Student: The target is the Mth938-like domain-containing protein from an unclassified Kangiella: MNSYDNSKIIINGVSYSEPIAINGEKIITNSAIPAIKDMSIKDLKSLGFSDYEVVLLGTGNTLEFPDWELVEEAQCLGTPLEIMNTGAACRTFAILAGEGRKVLAILQP

The starting nanobody, numbered sequentially along its chain, is: QVQLQESGGGLVQAGGSLRLSCAASGRLSRNFIMAWFRQTPGKEREFVAAIYMRAGTTLYADSVKGRLTISRGNAKNTVSLQMNVLKPDDTAVYYCAALDYEGGGLPEYWGQGTQVTVSS

The two are predicted to dock like this:
Amino acid sequence: MNSYDNSKIIINGVSYSEPIAINGEKIITNSAIPAIKDMSIKDLKSLGFSDYEVVLLGTGNTLEFPDWELVEEAQCLGTPLEIMNTGAACRTFAILAGEGRKVLAILQP
Amino acid sequence: QVQLQESGGGLVQAGGSLRLSCAASGRLSRNFIMAWFRQTPGKEREFVAAIYMRAGTTLYADSVKGRLTISRGNAKNTVSLQMNVLKPDDTAVYYCAALDYEGGGLPEYWGQGTQVTVSS
Repeated sequence: MNSYDNSKIIINGVSYSEPIAINGEKIITNSAIPAIKDMSIKDLKSLGFSDYEVVLLGTGNTLEFPDWELVEEAQCLGTPLEIMNTGAACRTFAILAGEGRKVLAILQP
Repeated sequence: QVQLQESGGGLVQAGGSLRLSCAASGRLSRNFIMAWFRQTPGKEREFVAAIYMRAGTTLYADSVKGRLTISRGNAKNTVSLQMNVLKPDDTAVYYCAALDYEGGGLPEYWGQGTQVTVSS
């Protein structure tokens, strides 16, 4: 069960205080996920984002707006970002993954 | 310097609809974001919806998804918030906000707010 509480991301009972990415199979802890303001398309590509049907970007406790270039480039490459706070991202991921959708969630604590 | 002008607030019965509008004037890049936030007394402002004005990408709070729709208006630098199936919990002052990307992250400019009241 995935949840978000007190700036910690909880995946199957394990607590993470650093950014992580998850898909329906595993936690991707290959660790170089930058802050929202510094995120670029190169960061998304390193996570294989274009292989997914849906990419959720959880921005932490409150909503942060990524740079327009990131949003536009992801859209142009056919995998638009769904941007929300991290708690919302965890809930949406659970729904989409439960439906069998190929989803990536990139989560800020 | 950017100015935001809201309109469309008012009183409506539960289950009803309202349409809010916001027009931005002043110097903005074509790449700015417009957003709606709301606030009830004693609470912090809460995100409702946003739209990347160039890309058309929209974002919604969970609590309003499926009921509220943000869209670009017919006039330049204008957005609207279509509010359907309104509930008493939607009662709040609704603020239009804007972020010109040079500021990054959080809204830089705020409107004066428009009251939405949903009676049971």

Tutor: All the structures and binding effects we discuss are computed predictions, not laboratory measurements.

Student: The first mutant combines N31L and L59D. The binder's N31, in CDR1, rests against target W68, and its L59, in CDR2, against target L63 and I83. Is the pair deleterious to binding?

Tutor: Yes, it is predicted to be deleterious, and no reliable pose emerges. A charged aspartate probably suits those hydrophobic neighbours poorly, though either edit could be responsible.

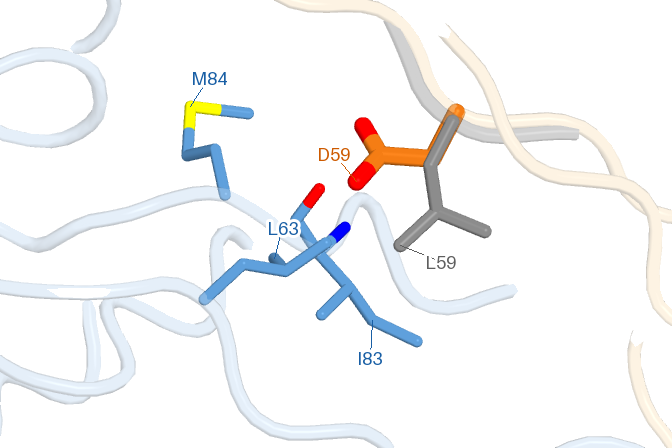
L59D overlaid on the earlier pose near target L63, I83 and M84, with the old side chain gray, the new one orange and target residues blue. Throughout, dashed lines are the polar contacts of just the one model drawn; the text follows the consensus of the predictions, so the two can differ.

Student: In CDR2, Y52 hydrogen-bonds to the backbone of target P66 and touches P66, W68, V71 and I83. Which way does Y52L shift affinity?

Tutor: Downward; predicted affinity drops, and the binder's placement becomes uncertain. Leucine cannot make that hydrogen bond and probably covers less of the patch.

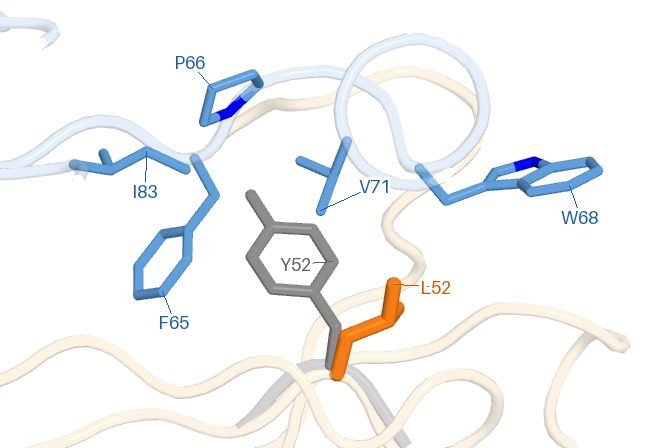
Y52L overlaid on the earlier pose, with target F65, P66, W68, V71 and I83.

Student: L99, in CDR3, lies against target F65. Could you check whether L99R gives the target a stronger partner than the running best?

Tutor: No, an equivalent one is predicted, so the starting design stays. Arginine only grazes F65. Binder A35 and L106 gain contacts with target F65 and E64 respectively, while binder L59 leaves target L63 and binder D62 loses its salt bridge to target R91. These changes may cancel out.

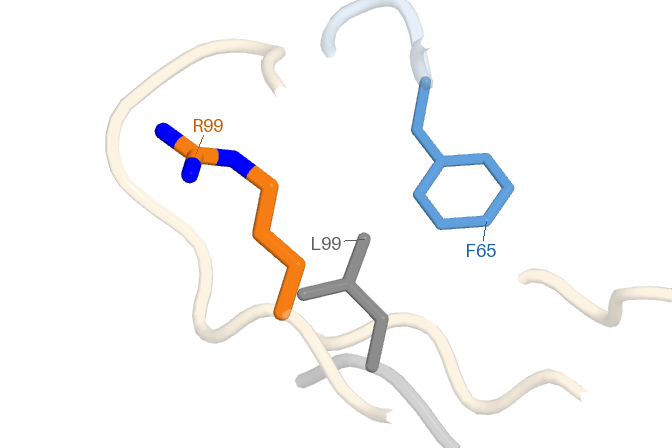
L99R beside target F65.

Student: Would you expect N31G with L99G, removing side chains that touch target W68 and F65 respectively, to destabilise the complex?

Tutor: No, the modelled complex is stabilised, and this becomes the running best. G31 just brushes W68 and G99 makes no lasting contact, but binder R30 now settles against W68. Glycine may give the loops room to rearrange, although neither edit can take the credit from this mutant alone.

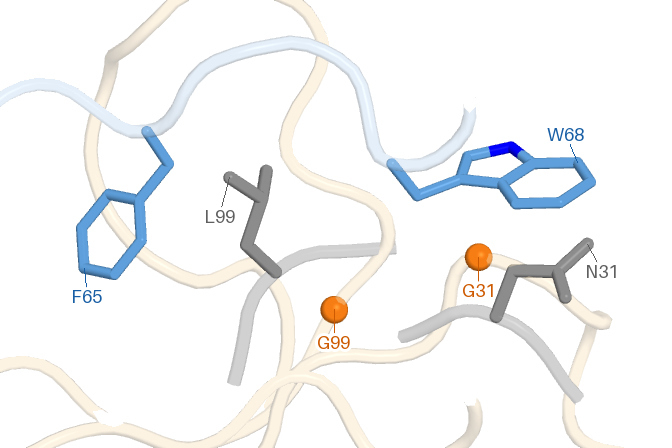
N31G and L99G with target F65 and W68.

Student: In this design, CDR2's T57 touches target V71 and hydrogen-bonds to target Q75. Is binding gained or reduced with T57S?

Tutor: Reduced, the prediction says, with no dependable pose. Serine keeps the hydroxyl but lacks the methyl group, which may pack against V71 or help orient that hydroxyl.

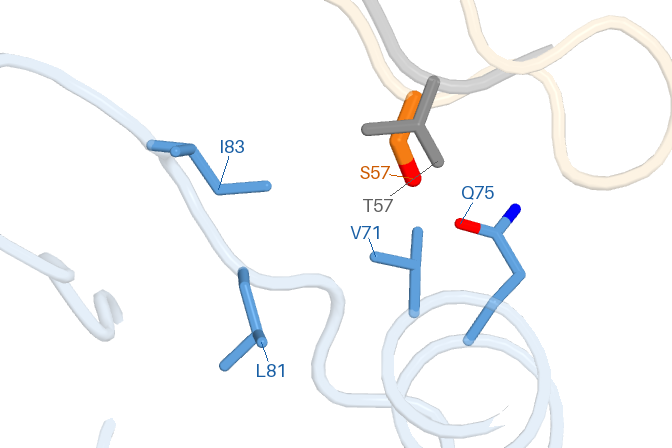
T57S with target V71, Q75, L81 and I83.

Student: A50, also in CDR2, sits against target F65. Is the binder improved by A50L?

Tutor: It appears not; predicted binding worsens sharply, and the pose is unresolved. There is probably too little room beside F65 for leucine.

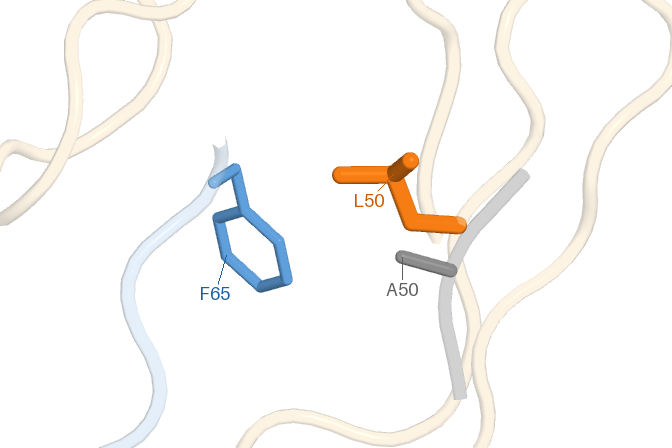
A50L beside target F65.

Student: G103, in CDR3, skims target K37 and F65. Is G103S deleterious to binding?

Tutor: Yes, it is computed to be deleterious. The serine finds no consistent target contact. The contacts explain little here, though the loop may need a backbone shape that glycine adopts more easily.

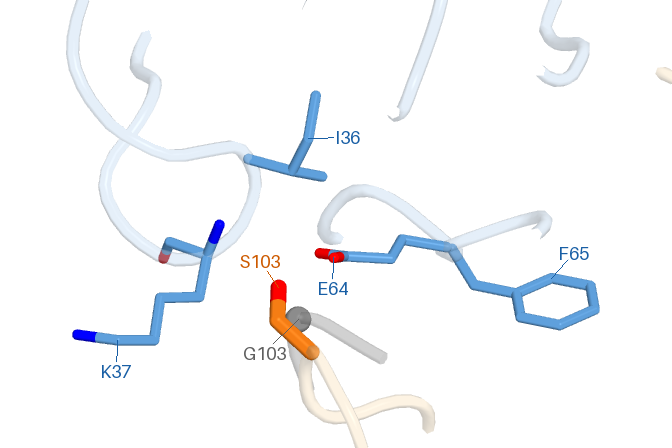
G103S with target I36, K37, E64 and F65.

Student: In CDR1, G31 lightly touches target W68, and I33 rests on target F65. In which direction do G31T and I33L together shift affinity?

Tutor: Steeply downward in the prediction, leaving no trustworthy pose. Threonine may crowd the loop near W68, or leucine's different branching may fit F65 poorly; this mutant cannot separate the two.

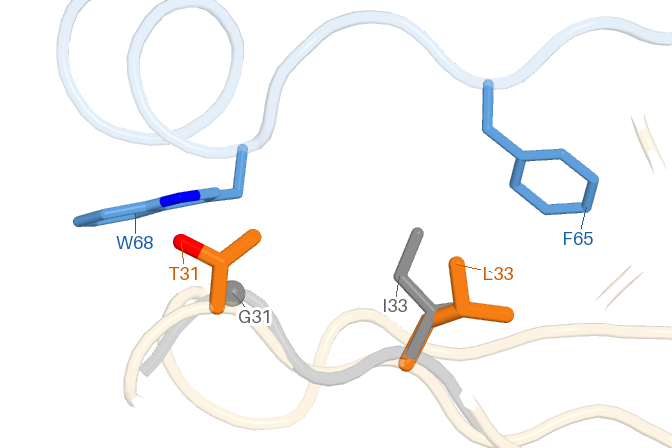
G31T and I33L superimposed on the earlier pose, with target F65 and W68.

Student: CDR1's R30 leans on target W68, while binder L59 contacts target L63, F65 and I83. Does R30F with L59W make a stronger partner than the running best?

Tutor: No, a far weaker one is predicted, with no clear placement. Tryptophan may be too bulky for the leucine's space, and losing the flexible, charged arginine could also contribute.

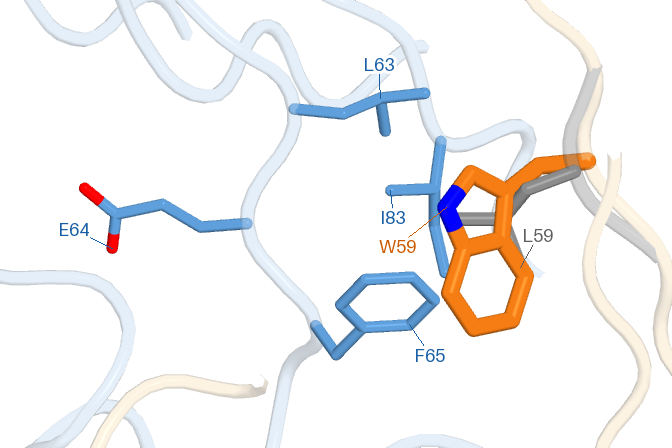
L59W superimposed on the earlier pose, with target L63, E64, F65 and I83.

Student: Binder Y52 now touches target F65, W68 and V71 and still hydrogen-bonds to the P66 backbone. Would you expect Y52H to destabilise the complex?

Tutor: Yes, the modelled complex is greatly destabilised, and its geometry is uncertain. Histidine can form hydrogen bonds, but it is shorter and more polar, so it probably cannot both reach P66 and cover the hydrophobic patch.

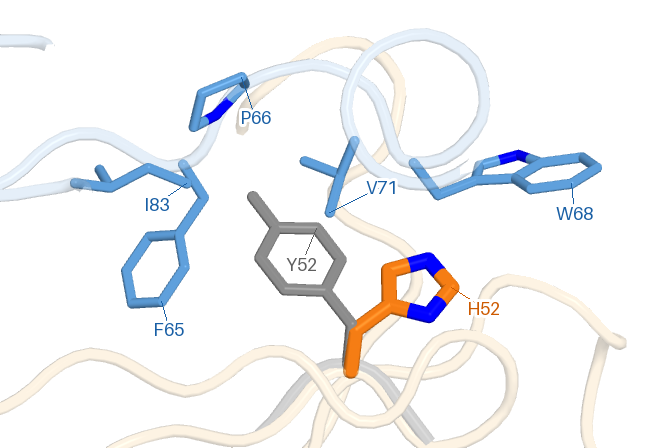
Y52H placed on the earlier pose, with target F65, P66, W68, V71 and I83.

Student: Starting from that same tyrosine and its contacts, is binding gained or reduced with Y52W?

Tutor: Predicted binding is greatly reduced, again without a reliable pose. Tryptophan is bulkier and places its hydrogen-bond donor differently, which suggests that an aromatic ring alone is not enough.

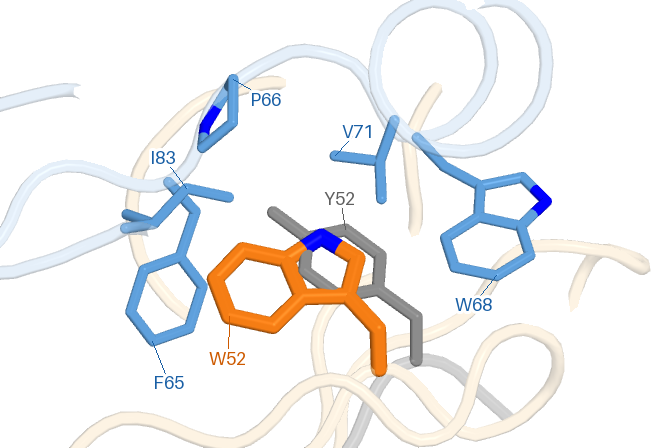
Y52W with target F65, P66, W68, V71 and I83.

Student: Binder R30 lies against target W68, which binder G31 only brushes. Is the design improved by R30I with G31E?

Tutor: It appears not; computed binding is much worse, and the binder has no settled position. Isoleucine may not reproduce arginine's long reach across W68, while glutamate may crowd the loop or be repelled by nearby acidic target residues.

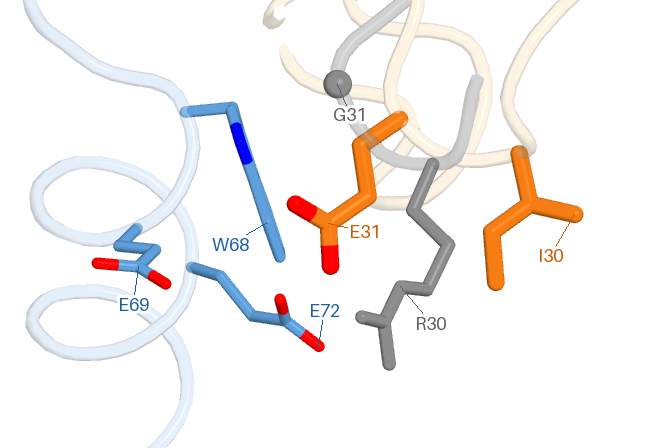
R30I and G31E placed on the earlier pose, with target W68, E69 and E72.

Student: In the running best, CDR3's Y101 sits against target F65. Is Y101F deleterious to binding?

Tutor: No; it is predicted to be highly advantageous, and it joins both glycine edits in the running best. F101 keeps the F65 contact, while binder Y52 loses its own. Those contacts do not explain the gain, but dropping the hydroxyl may avoid the cost of burying a polar group without a partner.

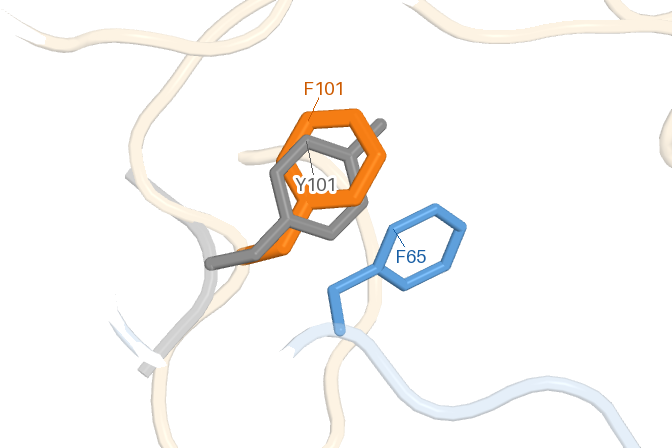
Y101F beside target F65.

Student: Binder L59 still touches target L63, F65 and I83. Which way does L59P shift affinity?

Tutor: Upward; predicted affinity rises, and the edit is carried forward. Proline keeps F65 and I83 but gives up L63, and binder Y52 regains contact with I83. The compact, nonpolar ring may steady CDR2 and let it sit more snugly.

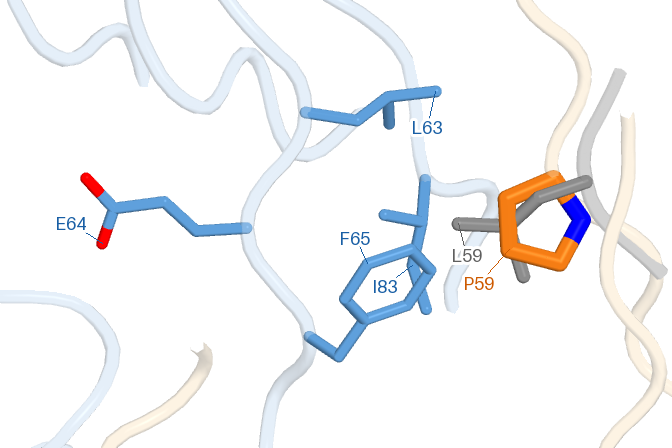
L59P with target L63, E64, F65 and I83.

Student: G31N restores the original residue where the binder's glycine grazes target W68. Could you check whether it makes a stronger partner than the running best?

Tutor: No, a much weaker one is expected, so glycine stays. Asparagine makes fuller contact with W68, so more contact need not help. This single edit suggests that glycine matters here in its own right, perhaps through the loop shape it allows.

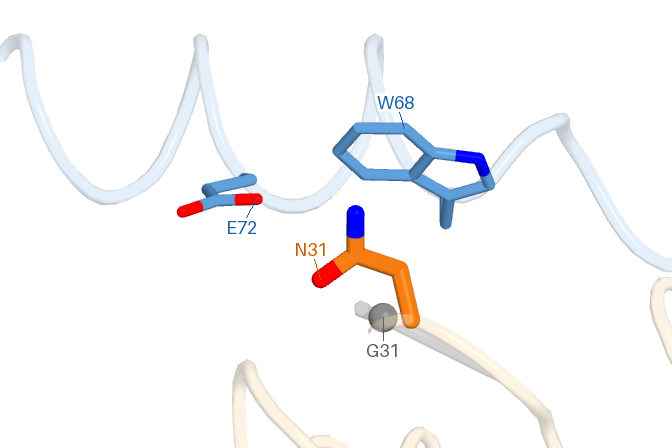
G31N with target W68 and E72.

Student: CDR1's S29 skims target W68, while binder Y52 hydrogen-bonds to the target's P66 backbone and touches W68, V71 and I83. Would you expect S29K with Y52K to destabilise the complex?

Tutor: Yes, severe destabilisation is predicted, with no convincing pose. Exchanging the tyrosine ring for a charge on a hydrophobic patch is a plausible cause, given the other Y52 mutants, but S29K may contribute.

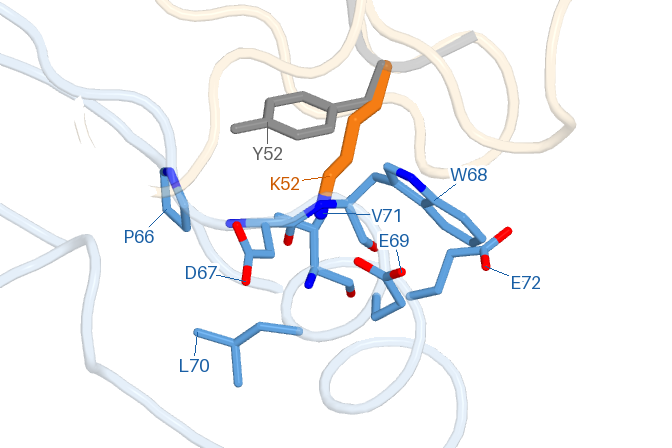
Y52K overlaid on the earlier pose, with target residues P66 through E72.

Student: Which design comes out best overall?

Tutor: The one carrying N31G, L59P, L99G and Y101F. It is predicted to bind far better than the starting design, with a confidently modelled interface. Its sequence is: QVQLQESGGGLVQAGGSLRLSCAASGRLSRGFIMAWFRQTPGKEREFVAAIYMRAGTTPYADSVKGRLTISRGNAKNTVSLQMNVLKPDDTAVYYCAAGDFEGGGLPEYWGQGTQVTVSS

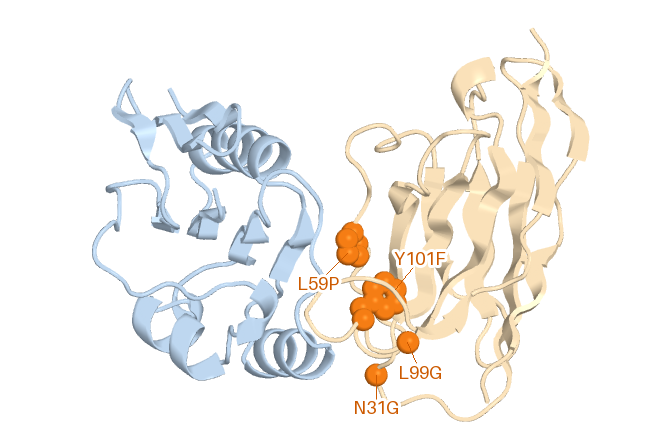
The whole final complex, with the target pale blue, the binder pale orange and the side chains that differ from the start as orange spheres.

Student: So what does this target want from a binder?

Tutor: The predictions favour a close-fitting, nonpolar surround for target F65, supplied by the binder's framework F47 together with A50, P59 and F101, plus a backbone hydrogen bond from G104. They also favour tyrosine at binder position 52, where it hydrogen-bonds to the target's P66 backbone while covering W68, V71 and I83. Every mutant replacing it fares worse.

Around that core, binder R30 rests on target W68, and binder T57, preferred over serine, on target V71. The backbone of binder A55 hydrogen-bonds to target Q75, and binder R54 and D62 form salt bridges with target E72 and R91 respectively, although no edit tests those three directly.

The predictions also favour glycine at binder positions 31 and 103 and phenylalanine over tyrosine at 101, while position 99 seems not to need a large side chain. They argue against bulk at 50 and, less certainly because those edits come in pairs, against a negative charge or a large aromatic ring at 59 and hydrophobic replacements for R30.